Mutating a Minibinder Against a Nucleotidyltransferase Domain Protein

The target, from the polymerase beta nucleotidyltransferase domain-containing protein of Brachyspira hampsonii: MPFIQKQIILKKLEKEGANKITIFGSFVKKEKSVFNDKSDIDILVNFKETKSMFEIMRIKNELEQMLSRKVDLVPENSIKDYMIESIEENKEVLL

The starting binder, 89 residues long: MVTEKFKKVLIEQLENIIELADEGLSDEEFEKKGDEALRKAFYQIENEDESDLLVDIASKVFAHFYNGGGDVEKFKKGIRELIEEVKNA

A model of the two together, with the target as the first chain:
């Protein structure tokens, strides 16, 4: 994953009140070409204050514009069983 | 405030990105070298205004690269517009 994209994610989510940020899934594989890879950026996040669904969608949409790529923004309290393997297999902790 | 020292470094790296577009690099090589260029500007950040400018400019570089369909001249034009934005910041 490019250094600057990690900094964009970190800076944006910290400003929104995040205290834990982890990237997971196929985007963690740093050797993939970003130009030819349409896979989502999967982000596991915890906010100091619980965010509404509308706030989560706003943050997701803003990140998608900043990164020019689809983002799946997952609060820690929204983790589903089918996500657990992907998170454990390929993750990178940013915060 | 955005210092003239920071603007100079960021413009230099954007100019390097324009030159990279002519080198016939694979998409992966170009992305890696472009990221390295922007990283040099990142290490020169001294305040939040400079951080905000770099994030805004980098986001637009990514947009020109991913949405440009491989058109080198269109990409270079887009980066030249960003250089003007930095000069006027």
């Amino acid at each position: 994953m490019p250094f600057i994209q990690k900094q964009i994610i970190l800076k944006k989510l910290e400003k929104e009140g995040a205290n834990k940020i982890t990237i997971f899934g196929s985007f963690v594989k740093k050797e993939k070409s970003v130009f030819n890879d349409k896979s989502d950026i999967d982000i596991l996040v915890n906010f100091k204050e619980t965010k509404s669904m509308f706030e989560i969608m706003r943050i997701k949409n803003e990140l998608e514009q900043m990164l020019s790529r689809k983002v799946d923004l997952v609060p820690e309290n929204s983790i589903k069983d089918y996500m657990i393997e992907s998170i454990e297999e390929n993750k990178e902790v940013l915060l | 405030m955005v210092t003239e020292k920071f603007k100079k470094v960021l413009i230099e790296q954007l100019e390097n990105i324009i030159e990279l577009a002519d080198e016939g690099l694979s998409d992966e090589e170009f992305e890696k070298k472009g990221d390295e260029a922007l990283r040099k500007a990142f290490y020169q950040i001294e305040n939040e205004d400079e951080s905000d400018l770099l994030v805004d400019i980098a986001s637009k570089v990514f947009a020109h690269f991913y949405n440009g369909g491989g058109d080198v001249e269109k990409f270079k034009k887009g980066i030249r517009e960003l250089i003007e934005e930095v000069k006027n910041a």

The target site combines helical residues (F3, I4, Q5, Q7, I8, K11, K15, M66, L67) with loop residues (P2, K32 through F35, S68, R69). Every structure and every shift in binding here comes from computation, not measurement.

Each candidate carries mutations in the binder and is compared with the reference, the best design so far. The first reference is the starting binder, which has no reliable placement on the target.

1. Problem: Tell me whether V55→E/Y66→Q, at helix 3 positions with no known contacts, affects binding. Solution: It seems to: predicted binding weakens. Neither design docks convincingly, so contacts cannot say why.

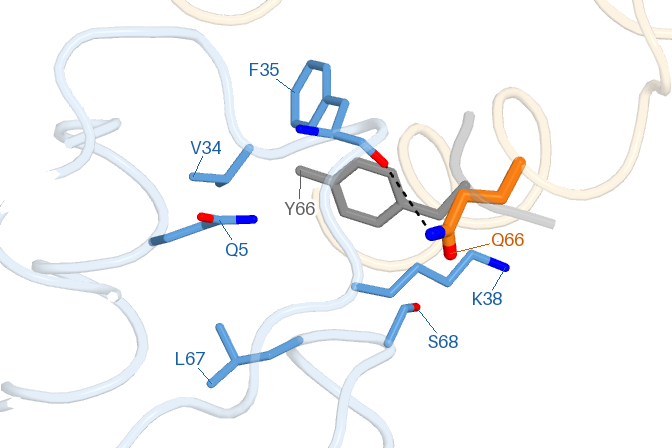
Y66→Q is shown with the old side chain gray, the new one orange, and target residues, including Q5, L67 and S68, blue. Each close-up shows one of several predicted models, with close polar atoms joined by dashes; the text goes by what most predictions agree on, which may be fewer bonds.

2. Problem: Rate E48→Q/S59→F, also in helix 3 and without known partners, as positive, negative or null for predicted affinity. Solution: Negative, most likely. The binder's placement stays uncertain, as does the cause.

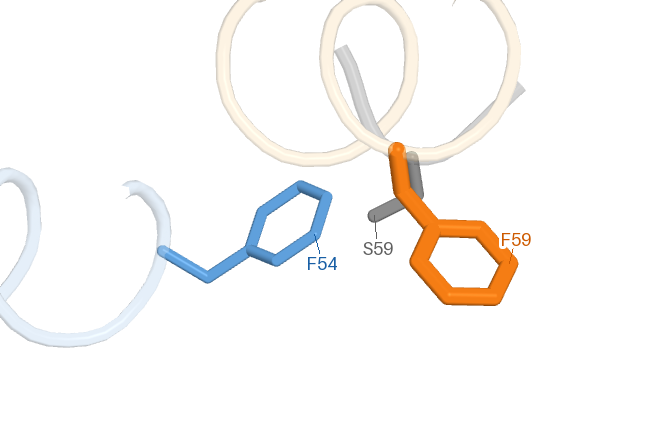
S59→F appears with target F54, the old binder overlaid on the new pose.

3. Problem: Would you kindly say whether D35→I/F62→S, spanning helices 2 and 3 of the unplaced binder, is predicted to improve on the reference? Solution: No, a step backward. There is no dependable interface to interpret.

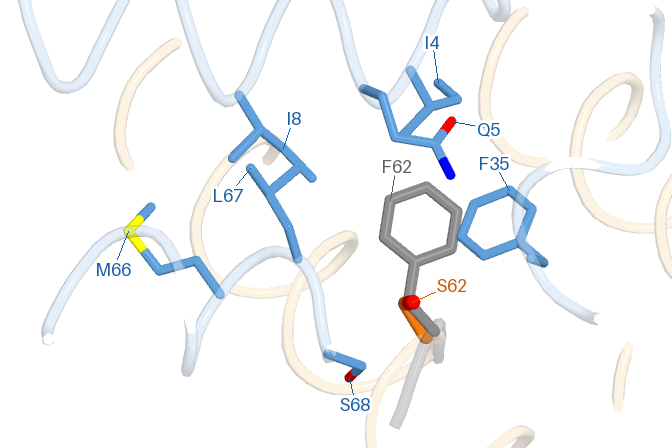
F62→S appears with target I4, Q5, I8 and L67.

4. Problem: True or false: L38→V/F62→S, again without established contacts, changes predicted binding very little. Solution: False; it deteriorates. F62→S is common to two setbacks, but it is never tried alone, and no reliable structure explains either.

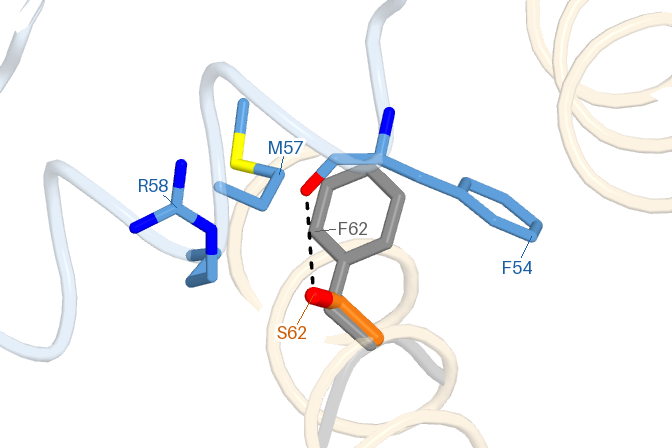
F62→S appears with target F54, M57 and R58, the old binder overlaid on the new pose.

5. Problem: Tell me whether F42→E/F62→M, removing two rings with unknown partners, affects binding. Solution: Apparently so: computed binding weakens. This candidate also fails to settle on the target, leaving the reason open.

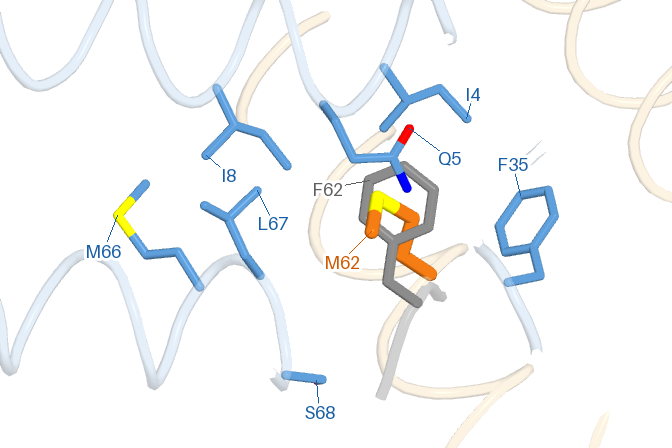
F62→M appears with target I4, Q5, I8 and L67.

6. Problem: Rate R39→E/L54→W for predicted affinity. It reverses a charge in helix 2 and enlarges a helix 3 residue, neither with known contacts. Solution: Positive, most likely, and this becomes the reference. The binder now has a credible placement, with E39 against target F3 and W54 against target I4 and Q7. The broad indole plausibly anchors it on that target helix, though either mutation could be responsible.

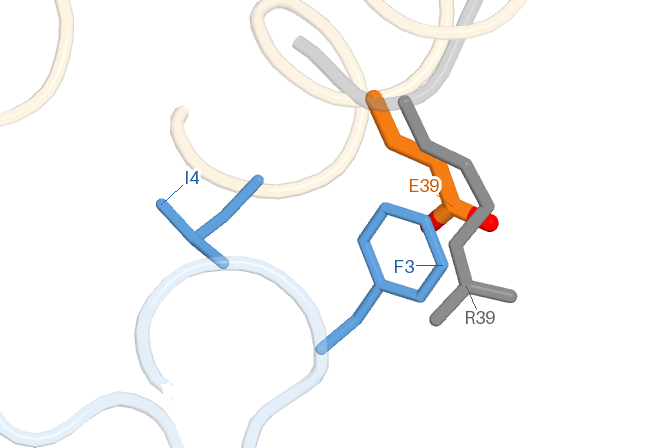
R39→E appears with target F3 and I4.

7. Problem: Is E28→S/A58→L predicted to improve on the reference? Binder E28 grazes target K32, and A58 just reaches target I4 and I8. Solution: No, a large step backward. The placement becomes unreliable. Leucine may crowd a space suited to alanine, although losing the glutamate could also matter.

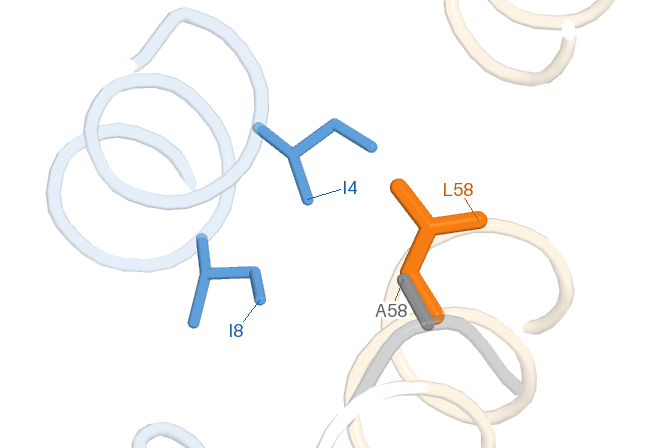
A58→L appears with target I4 and I8.

8. Problem: True or false: E31→R/E39→L changes predicted binding very little. Binder E31 rests on target S33 and F35 and hydrogen-bonds to the backbone of target F35 and N36; E39 meets target F3. Solution: False; it deteriorates sharply. No dependable pose remains. A carboxylate can accept hydrogen bonds from backbone amides and arginine cannot, which may release the loop.

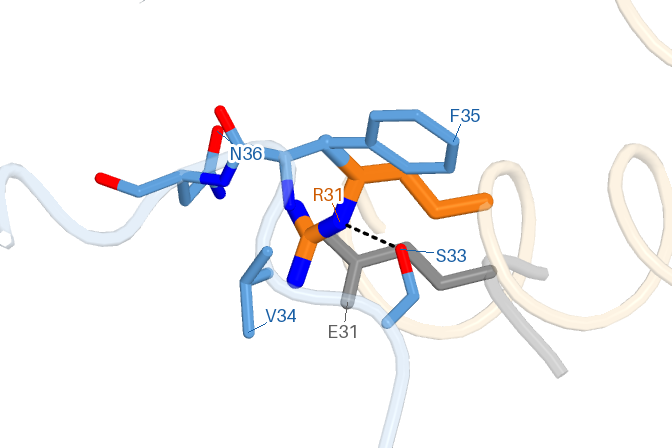
E31→R appears with target S33, V34, F35 and N36.

9. Problem: Tell me whether K32→A/D35→F affects binding. In binder helix 2, K32 brushes target S33 and D35 lies against target I4. Solution: It seems to: predicted binding improves, and both mutations join the reference. Binder A32 has no steady partner, F35 covers target P2 and I4, and E28 now meets target S33. A ring probably suits that nonpolar patch better than a carboxylate, though its contribution is not isolated.

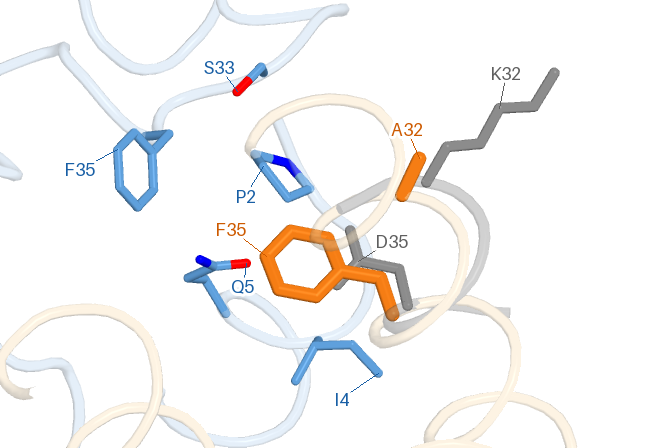
K32→A/D35→F appears with target P2, I4 and S33.

10. Problem: Rate F42→L/S59→D for predicted affinity. Binder F42 sits against target F3 and Q7, while S59 touches target M66 and hydrogen-bonds to its backbone. Solution: Strongly negative, most likely. The binder loses its defined position. Aspartate cannot donate a hydrogen bond as serine can, and leucine lacks a flat ring; either could account for this.

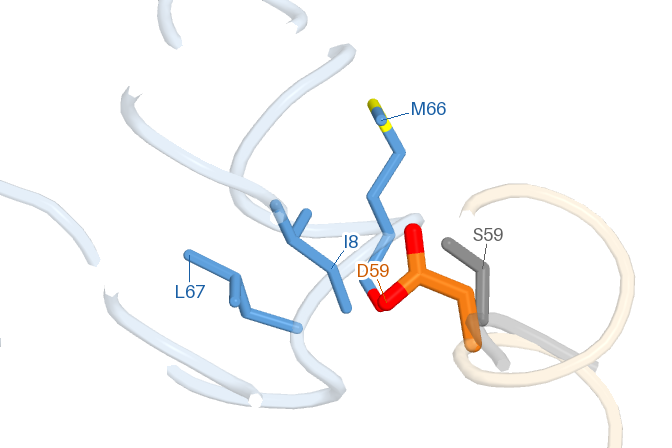
S59→D appears with target I8, M66 and L67, the candidate overlaid on the earlier design's pose.

11. Problem: Would you let me know whether F42→E/W54→E is predicted to beat the reference? Together these binder rings cover target F3, I4 and Q7. Solution: No, it falls far behind. No convincing pose survives, perhaps because two charges are poor replacements for rings on a largely nonpolar surface.

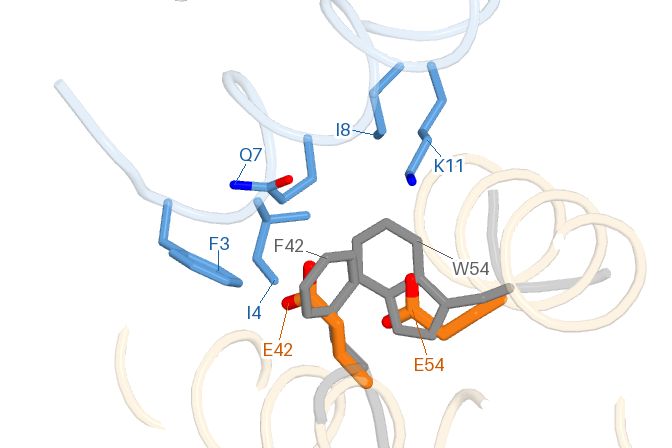
F42→E/W54→E appears with target F3, I4 and Q7, the candidate overlaid on the earlier design's pose.

12. Problem: True or false: F42→H/F62→Q changes predicted binding very little. Binder F42 contacts target F3 and Q7, and F62 contacts target I4, Q5, I8 and L67. Solution: False; it improves greatly, giving a new reference. H42 keeps both partners and adds a hydrogen bond to target Q7. Q62 lies against target Q5 and L67, hydrogen-bonding to Q5 and the backbone of M66 and L67. Loop contacts shift too: binder A32 and F35 gain target K32 and V34 respectively, while binder E28 and E31 stop packing against target S33, and F65 leaves target F35. The likely benefit is added hydrogen bonding with much of the packing retained, though credit belongs to the pair.

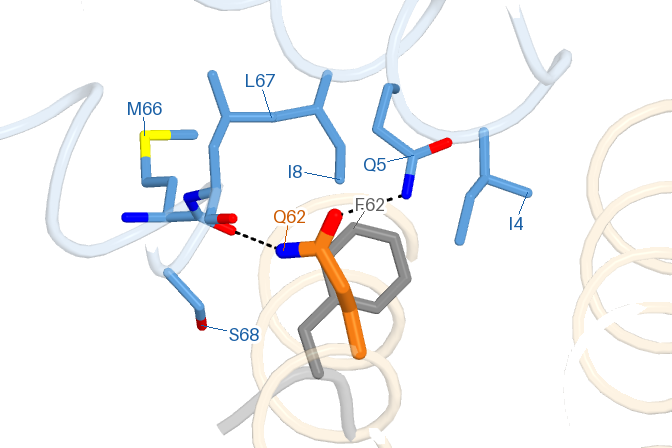
F62→Q appears with target Q5, M66 and L67.

13. Problem: Tell me whether E39→K/A58→I affects binding. Binder E39 leans on target F3, and A58 skims target I8. Solution: It seems to: modelled binding weakens greatly. K39 retains target F3 and I58 reaches target I4, but binder L38 loses I4 and the loop contacts rearrange. Branched isoleucine may wedge the helices apart, or the charge reversal may be costly.

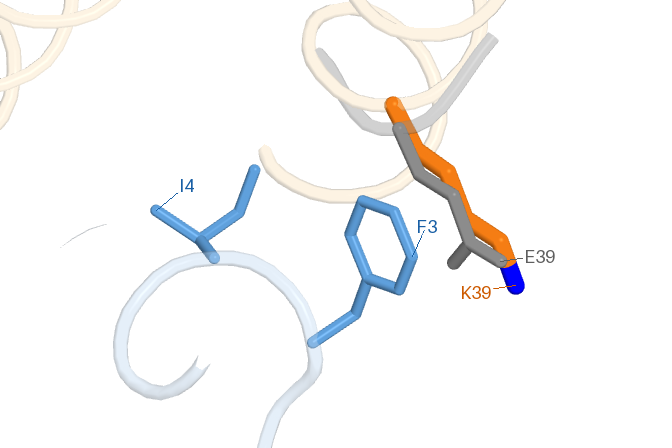
E39→K appears with target F3 and I4.

14. Problem: Rate D27→N/D52→H for predicted affinity. Binder D27 touches target F35, and D52 forms a salt bridge with target K15. Solution: Strongly negative, most likely. N27 keeps its contact, whereas H52 scarcely reaches the lysine. The lost charge pair is the likelier cause.

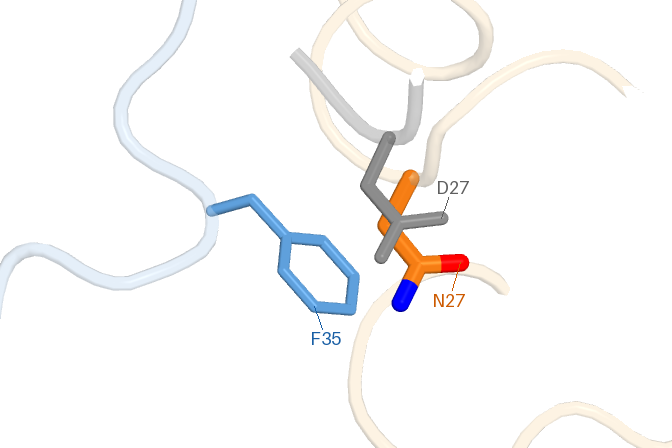
D27→N appears with target F35.

15. Problem: Is A32→S/Y43→F expected to improve on the reference? Binder A32 meets target K32, and Y43 meets target F3. Solution: No, they are roughly equal, and the reference stays. S32 keeps its partner, F43 has no consistent contact, and binder H42 loses its hydrogen bond to target Q7. That bond and the tyrosine contact may therefore contribute little.

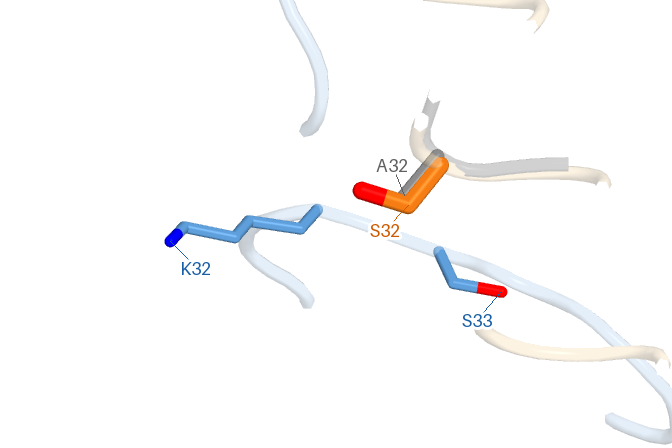
A32→S appears with target K32 and S33.

16. Problem: True or false: E28→M/Q62→R changes predicted binding very little. Binder E28 rests on target F35, and Q62 hydrogen-bonds to target Q5, M66 and L67. Solution: False; it deteriorates badly. M28 has no stable contact, and packing against target K32 and V34 is lost. R62 still touches target Q5 and L67 but keeps only the L67 backbone bond, and it sits near target R69. Repulsion, fewer hydrogen bonds and a looser hold on the loop may all contribute.

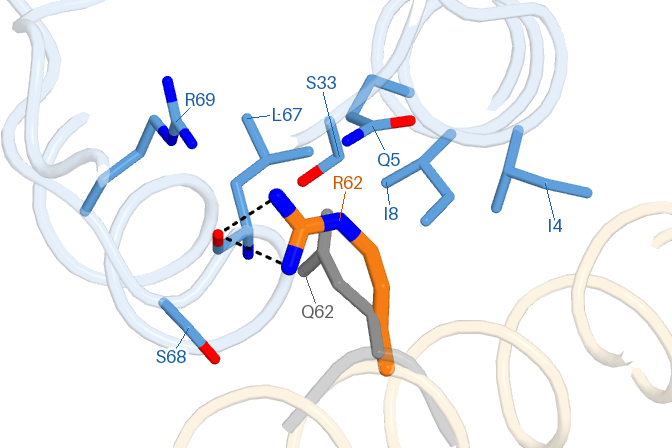
Q62→R appears with target Q5, L67 and R69.

17. Problem: Tell me whether E28→F/E39→Y affects binding. These binder glutamates contact target F35 and F3, respectively. Solution: It seems to: predicted binding drops steeply. F28 switches to target K32, Y39 stays on target F3, and binder E31 and Y66 gain packing against target S33 and D37. These contacts do not explain the loss.

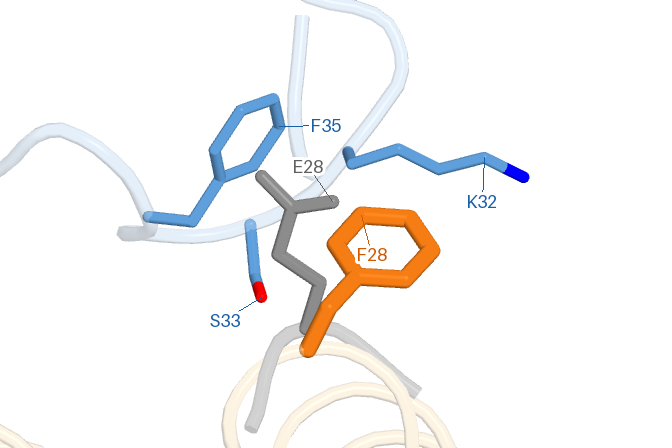
E28→F appears with target K32, S33 and F35.

The best design is candidate 12, which carries K32→A/D35→F/R39→E/F42→H/L54→W/F62→Q. It has a confidently modelled interface and is predicted to bind far better than the starting binder.

Its sequence: MVTEKFKKVLIEQLENIIELADEGLSDEEFEAKGFEALEKAHYQIENEDESDLWVDIASKVQAHFYNGGGDVEKFKKGIRELIEEVKNA

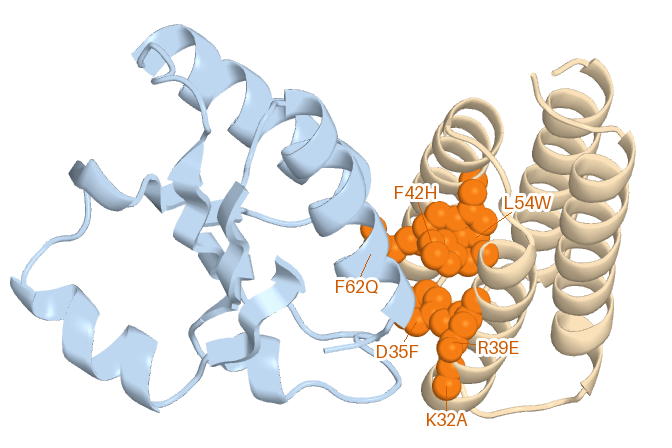
The final complex shows the target in pale blue and the binder in pale orange, with side chains that differ from the start as orange spheres.

What does this target want from a binder? The predictions favor a nonpolar center on binder helices 2 and 3, with aromatic F35 and W54 joining L38 around target I4. Beside it, they favor polar side chains that also pack: H42 against target F3 and Q7, and neutral Q62 bonding to target Q5 and the M66 and L67 backbone. Around the edge, they favor acidic E31 for the backbone of target V34 and F35, acidic D52 for target K15, and the small hydroxyl side chain of S59 for the backbone of target M66.

The predictions disfavor candidates with bulk at binder position 58, acids at 42, 54 or 59, arginine at 31 or 62, or replacements for E28, E39 or D52. Because the mutations come in pairs, each preference for a single position remains an inference.